Student: What is the target, and where does the binder sit?

Tutor: It is a tetratricopeptide repeat group 5 domain-containing protein from a marine sediment metagenome, possibly just one domain of it. The binder, a nanobody, is modelled against a mostly helical patch that mixes hydrophobic and charged side chains. All structures and binding effects here are computed predictions, not experimental measurements.

Student: The target sequence is: MPNLTEQKRKANELRKAGNCKEALLLYRNLWKETGDKFDGAGFLHCLRKLELFDEAIVLADELIVKYPNFQNAFFVLIDSNYS

The starting nanobody is: QVQLQESGGGLVQAGGSLRLSCAASGYTYSIRFMGWYRQAPGKEREFVAAINRGGRAYYADSVKGRFTISRDNAKNTVYLQMNSLKPEDTAVYYCAAIEYGRPVRFYWGQGTQVTVSS

This is the structural model for those sequences.
């Protein structure tokens, strides 16, 4: 099994290549295992690109409370308030 | 514009329980979350638990299964039930209210001391 560092590299490569469907699977696990704000941001990016807005709102809320200065999560909440 | 009043801190033996309360007053309509953060001596303030207006709760990994946050929306009050307390839970516990906007704003209480003796 790939370690978390390898999963992070692969998830970032897939996201940058536009393959958010595959990247999402990796970011979901990375977020669960690490709680790192950048893994959460990648997860959130993929949820938004795949238009999974209900899940995006939940994740954005979690990012805000855990990382108070992480304003990127607020932009997702604005977009998703109308869904 | 939002005032927070905490209560319920104190001294307790390891394995014991405490219940913290925090009442919000003032302009509370735009408050999305209320929650608890804590700061031990020599450490940074860290997230403990938060609950949104709809009742969805979020916890730090270190407190999951031991702490429960709950909310009375009519009173703009949140509660933190802390069970199975450990000496490492010793900290000043701060209530927070979180207002979404540009920027996101945190309102903080004055803090209540929780001390867990071994």
């Amino acid at each position: 099994m790939p370690n978390l560092t390898e999963q992070k590299r692969k998830a970032n490569e897939l996201r940058k290549a536009g393959n958010c469907k595959e990247a999402l699977l990796l970011y979901r696990n990375l977020w669960k295992e690490t709680g790192d704000k950048f893994d959460g941001a990648g997860f959130l990016h993929c949820l938004r690109k795949l238009e999974l807005f209900d899940e995006a709102i939940v994740l954005a809320d979690e990012l805000i409370v855990k990382y108070p200065n992480f304003q990127n999560a607020f932009f997702v909440l604005i977009d998703s308030n109308y869904s | 514009q939002v005032q927070l009043q905490e209560s319920g801190g104190g001294l307790v033996q390891a394995g014991g329980s405490l219940r913290l309360s925090c009442a919000a007053s003032g302009y509370t309509y735009s408050i999305r979350f209320m929650g608890w953060y804590r700061q031990a001596p020599g450490k940074e303030r860290e997230f403990v638990a938060a609950i949104n207006r709809g009742g969805r709760a979020y916890y730090a990994d270190s407190v999951k299964g031991r702490f429960t946050i709950s909310r009375d929306n009519a009173k703009n009050t949140v509660y933190l039930q802390m069970n199975s307390l450990k000496p490492e839970d010793t900290a000043v516990y701060y209530c927070a209210a979180i207002e979404y906007g540009r920027p996101v704003r945190f309102y903080w209480g004055q803090g209540t001391q929780v001390t867990v003796s071994s």

Numbering runs sequentially along each chain, not by an antibody scheme, and each variant is compared with the parent, the best design so far. What does P103G do in CDR3, the third binding loop?

Tutor: It scores below the parent. P103 has no lasting target contact, and the variant cannot be placed reliably, so contacts offer no explanation.

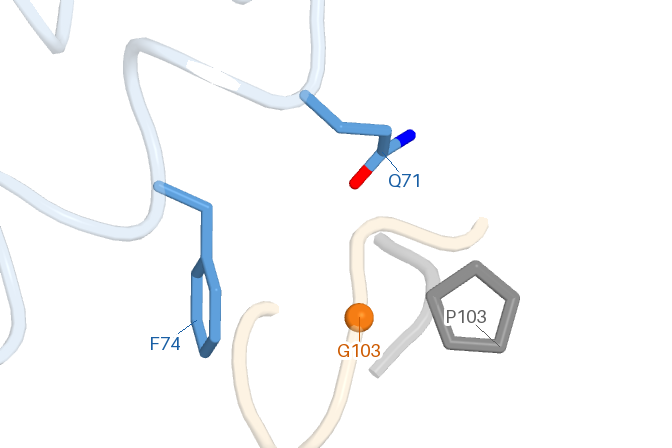
P103G overlaid on the parent's pose near target Q71 and F74, with the old side chain gray, the new orange and target residues blue. Throughout, dashed lines are the polar contacts of just the one model drawn; the text goes by what most predictions agree on, which may be fewer bonds.

Student: What about F33I/Y58F, in CDR1 and CDR2?

Tutor: It comes out far ahead in the prediction and becomes the parent. I33 keeps the contacts with target D61 and V65. Binder Y58 touched target E62 and hydrogen-bonded to the backbone of target V58; F58 lacks the hydroxyl and rests against V58, D61 and E62. Binder N52 also gains a hydrogen bond to D61, and binder Y100 reaches target I78 and Y82. The surfaces may fit more closely, but this variant cannot credit either replacement alone.

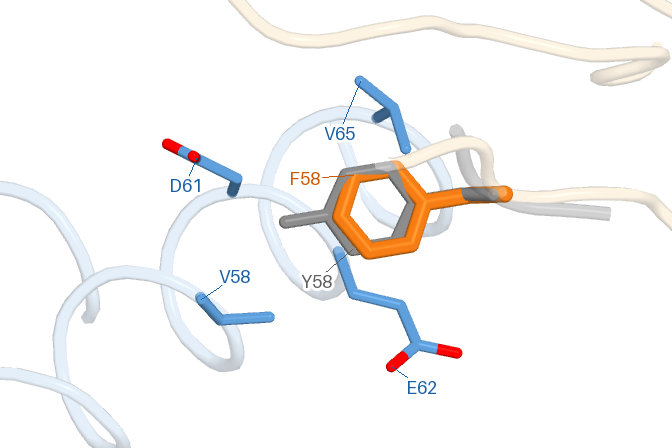
Y58F beside target V58, D61, E62 and V65.

Student: And V104T/F106Y, both in CDR3?

Tutor: The pair is predicted to destabilize the complex. T104 keeps a backbone hydrogen bond to target Q71 but loses valine's packing against I64, Q71 and F75. Y106 retains target I64 and P68, adding Q71 and a hydrogen bond to the I64 backbone. Polar threonine may suit this largely hydrophobic spot poorly, though its effect is not isolated.

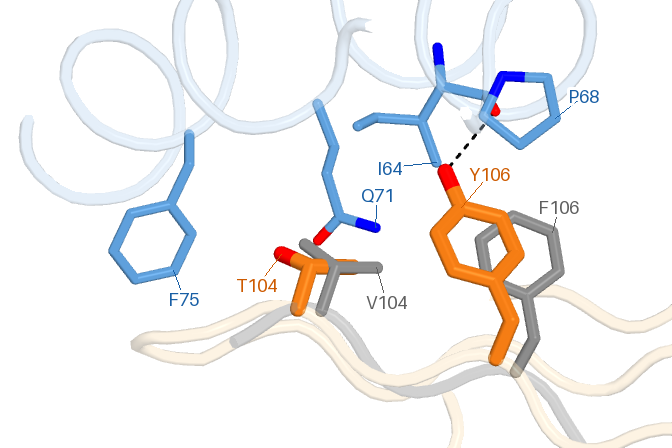
V104T/F106Y with target I64, P68, Q71 and F75.

Student: How does R32S in CDR1 fare?

Tutor: It scores far below the parent. Arginine forms a salt bridge with target D61 and a hydrogen bond with Y82. Short, neutral serine keeps neither, and binder Y100 loses target I78.

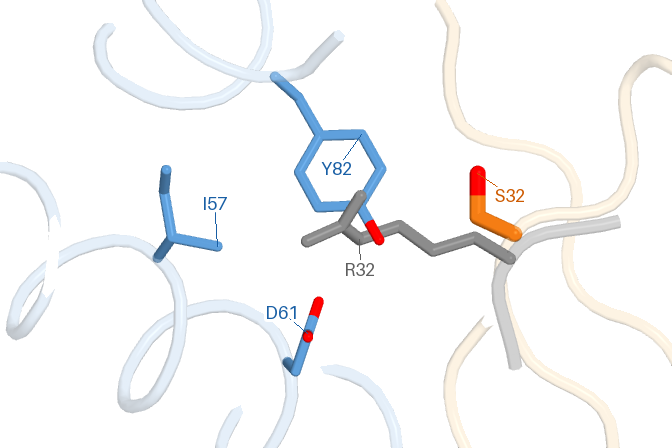
R32S with target I57, D61 and Y82.

Student: And R32Y?

Tutor: It comes out behind in the prediction. Tyrosine only grazes target I57 and D61, both arginine interactions disappear, and binder Y100 again loses I78. Bulk apparently cannot substitute for a long, positively charged side chain.

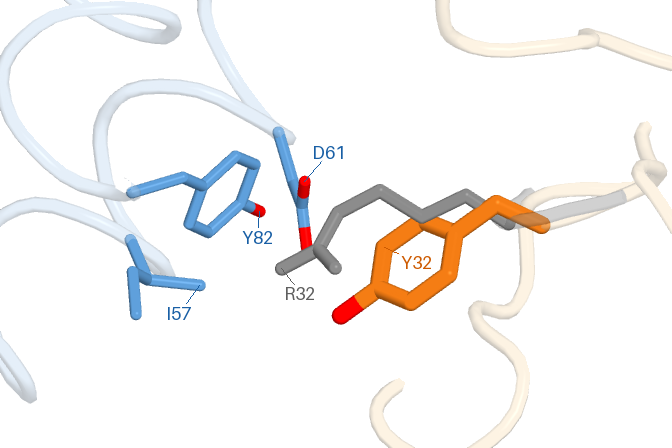
R32Y with target I57, D61 and Y82.

Student: What does F106W do in CDR3?

Tutor: It is predicted to stabilize the complex and is carried forward. Phenylalanine lay against target I64 and P68; tryptophan covers P68 and Q71 and hydrogen-bonds to Q71. A larger ring with an NH donor plausibly suits this partly polar spot. Binder Y100 also gains target I57 and F75. In exchange, binder R102 loses F75, V104 loses its backbone bond to Q71, and framework K64 approaches the similarly charged target K66.

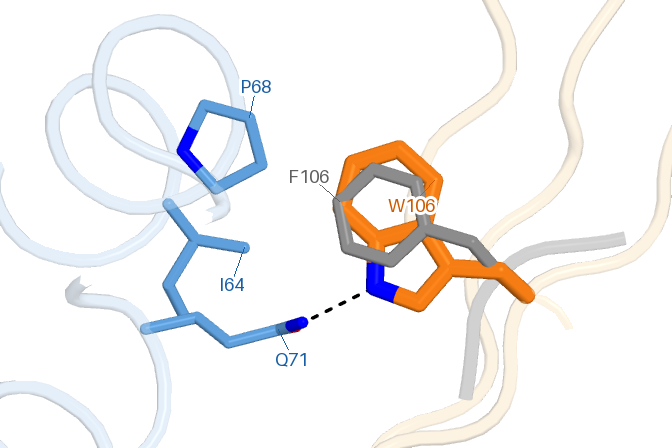
F106W beside target I64, P68 and Q71.

Student: What happens with R32Q/F58M?

Tutor: It falls far behind in the prediction. Neutral glutamine loses the salt bridge to target D61. Methionine keeps D61, E62 and V65 but lacks the ring's contact with target V58. The pose shifts, separating binder F47 and K64 from target K66, and Y100 from target I57. Either replacement could be responsible, or both.

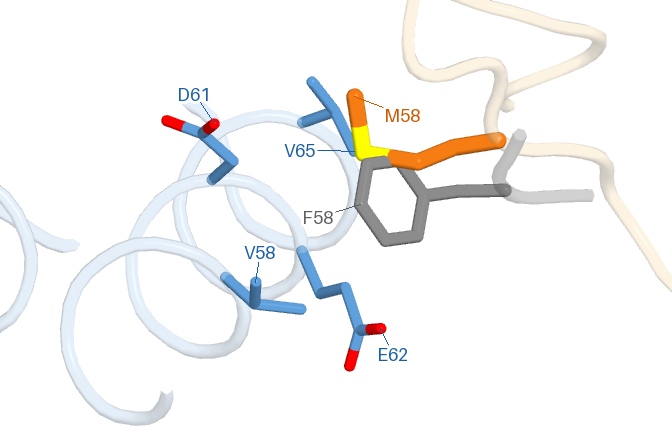
F58M with target V58, D61, E62 and V65.

Student: And Y29F/I33M, both in CDR1?

Tutor: This variant scores far below the parent. Neither residue at 29 steadily touches the target, and M33 meets target D61 and V65 as isoleucine did. Binder F47 and K64 draw away from target K66, but the contacts do little to explain so large a drop.

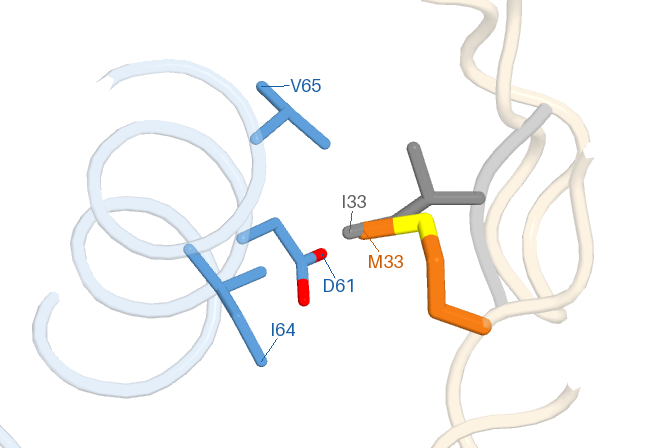
I33M beside target D61, I64 and V65.

Student: How about F58H?

Tutor: It is predicted to destabilize the complex greatly. Phenylalanine spans target V58, D61, E62 and V65, whereas histidine retains only E62. Binder Y100 also loses target I57 and F75. The smaller, more polar ring probably covers this helical face less well.

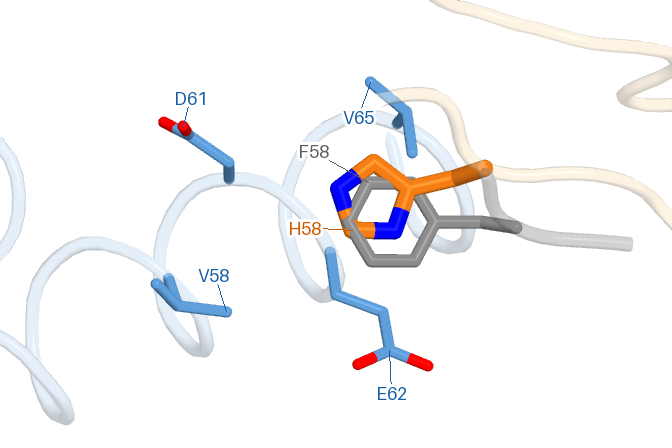
F58H with target V58, D61, E62 and V65.

Student: What does W106Y give?

Tutor: It scores below the parent. Tyrosine keeps target P68 but trades the packing and hydrogen bond at Q71 for contact with I64 and a bond to its backbone. Binder Y100 loses target I57 and F75. An aromatic hydrogen-bond donor is seemingly not enough; tryptophan's size and geometry may matter.

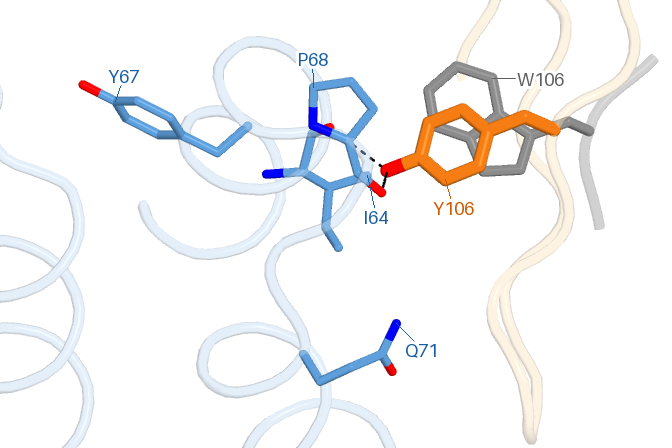
W106Y with target I64, Y67, P68 and Q71.

Student: And Y100E, in CDR3?

Tutor: The prediction puts it behind. Tyrosine lies against target I57, I64, F75, I78 and Y82 and hydrogen-bonds to D61. Glutamate sustains none of these contacts. Its negative charge is presumably ill suited to a hydrophobic patch beside an aspartate.

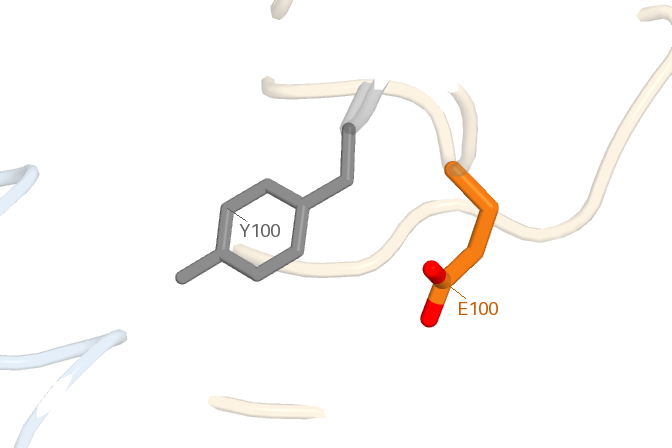
Y100E, with the parent overlaid on the variant's pose and no target residue near enough to draw.

Student: What about F58K?

Tutor: It scores far below the parent. The variant has no dependable pose to compare with the ring's contacts at target V58, D61, E62 and V65. Lysine might look like a partner for those acidic residues, but the result suggests that a flat nonpolar surface matters more here than opposite charge.

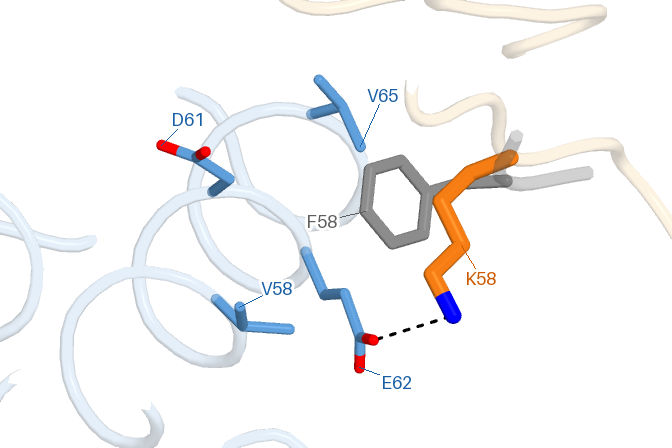
F58K with target V58, D61, E62 and V65.

Student: And F58Y, restoring the starting residue?

Tutor: It comes out far behind in the prediction. The hydrogen bond to the backbone of target V58 returns and D61 and E62 stay in contact, but packing against V58 and V65 goes, and binder Y100 loses target F75. This isolates the hydroxyl, which may hold the ring in a poorer position. An added hydrogen bond need not repay lost packing.

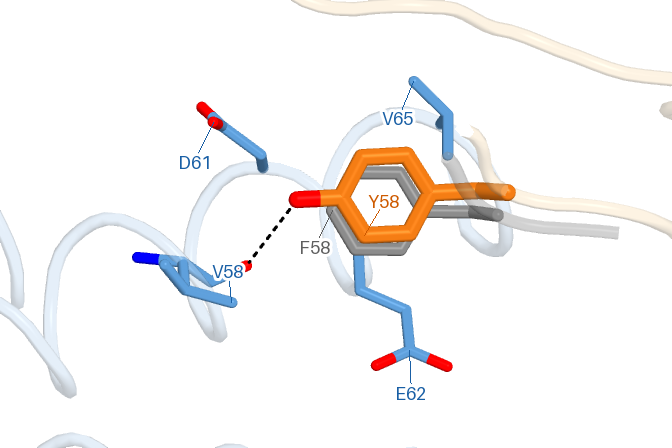
F58Y beside target V58, D61, E62 and V65.

Student: How does F58H/W106F do?

Tutor: It is predicted to destabilize the complex greatly. H58 again touches only target E62. F106 returns to target I64 and P68, giving up Q71. Binder V104 regains its backbone bond to Q71, but F47 loses target K66 and Y100 loses target F75. This agrees with the earlier single replacements at both positions.

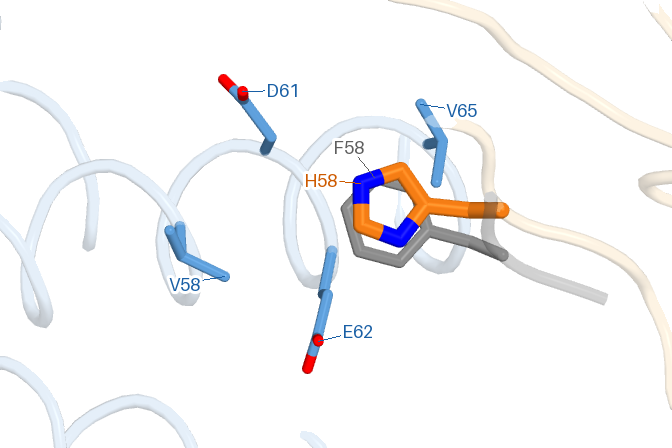
F58H with target V58, D61, E62 and V65.

Student: What does I33S do in CDR1?

Tutor: It scores far below the parent. Isoleucine sits against target D61 and V65, while the serine variant's placement is uncertain. A small polar side chain probably cannot supply the same hydrophobic cover.

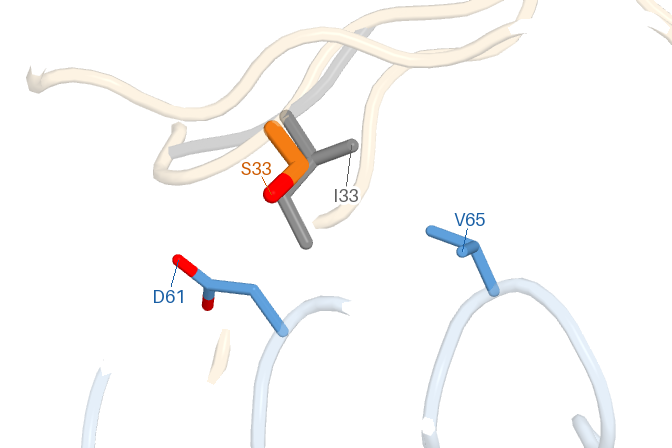
I33S beside target D61 and V65.

Student: What about P103G on the current parent?

Tutor: Here it scores above the parent and is kept. Proline makes no stable contact, while glycine just brushes target F75, which hardly explains the gain. The same replacement fell behind in the starting design, so extra loop flexibility may help only in the context of F33I/Y58F/F106W.

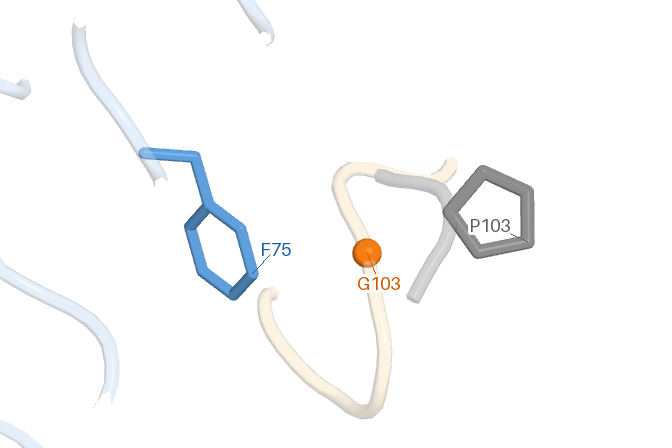
P103G beside target F75.

Student: And N52Y, in CDR2?

Tutor: The prediction puts it far behind. Asparagine hydrogen-bonds to target D61, and with tyrosine no trustworthy pose emerges. The ring may be too bulky for a space that suits a small amide.

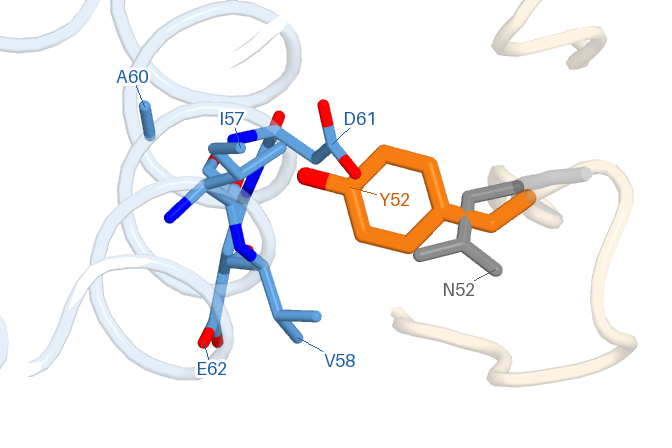
N52Y overlaid on the parent's pose, with target I57, V58, A60, D61 and E62.

Student: How does F58H fare on this parent?

Tutor: It scores far below it. Phenylalanine here touches target V58, D61 and E62, while the histidine variant cannot be positioned with confidence. The preference for the nonpolar ring appears to survive the change in CDR3.

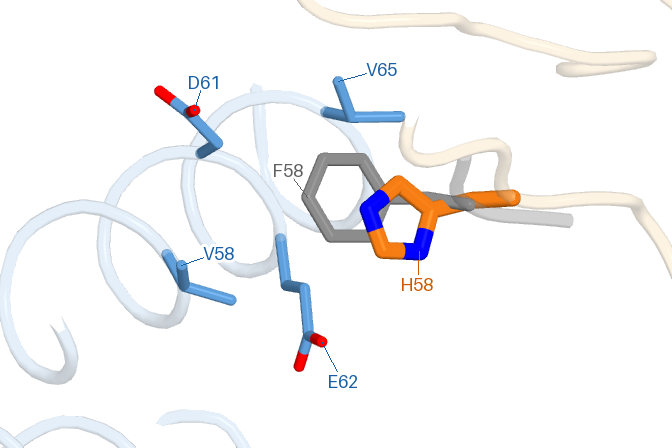
F58H beside target V58, D61, E62 and V65.

Student: Which design is best overall?

Tutor: The one carrying F33I/Y58F/P103G/F106W. It scores far above the start, and its interface is predicted with confidence.

Its sequence is: QVQLQESGGGLVQAGGSLRLSCAASGYTYSIRIMGWYRQAPGKEREFVAAINRGGRAFYADSVKGRFTISRDNAKNTVYLQMNSLKPEDTAVYYCAAIEYGRGVRWYWGQGTQVTVSS

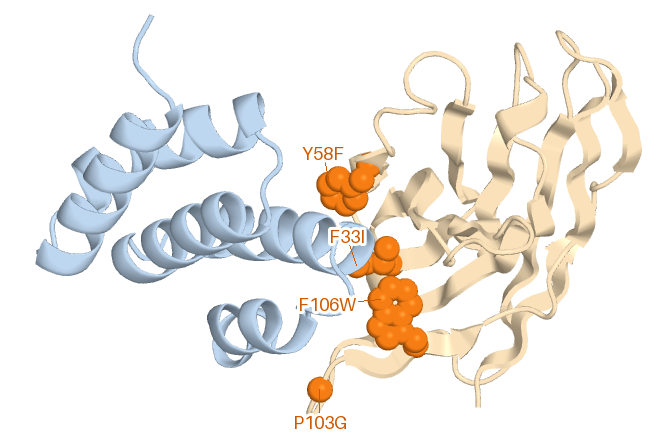
The whole final complex, with the target pale blue, the binder pale orange and side chains that differ from the start as orange spheres.

Student: So what does this target want from a binder?

Tutor: The predictions favor polar partners for target D61, surrounded by close hydrophobic packing. Binder R32 supplies a salt bridge to it, and N52 and Y100 supply hydrogen bonds. Binder Y100 and V104 together cover the patch formed by target I64, F75, I78 and Y82. Binder I33, F47 and A50 gather around target V65, whose backbone accepts a hydrogen bond from framework Y37, although positions 37, 47 and 50 are not varied here.

They also favor phenylalanine at binder position 58, against the helix, and tryptophan at 106, against target P68 and Q71. Glycine at 103 is favored only in the later background. They argue against removing the charge at 32, putting serine at 33, a bulky ring at 52 or an acid at 100, and especially against a polar or charged side chain at 58, even one that offers a hydrogen bond.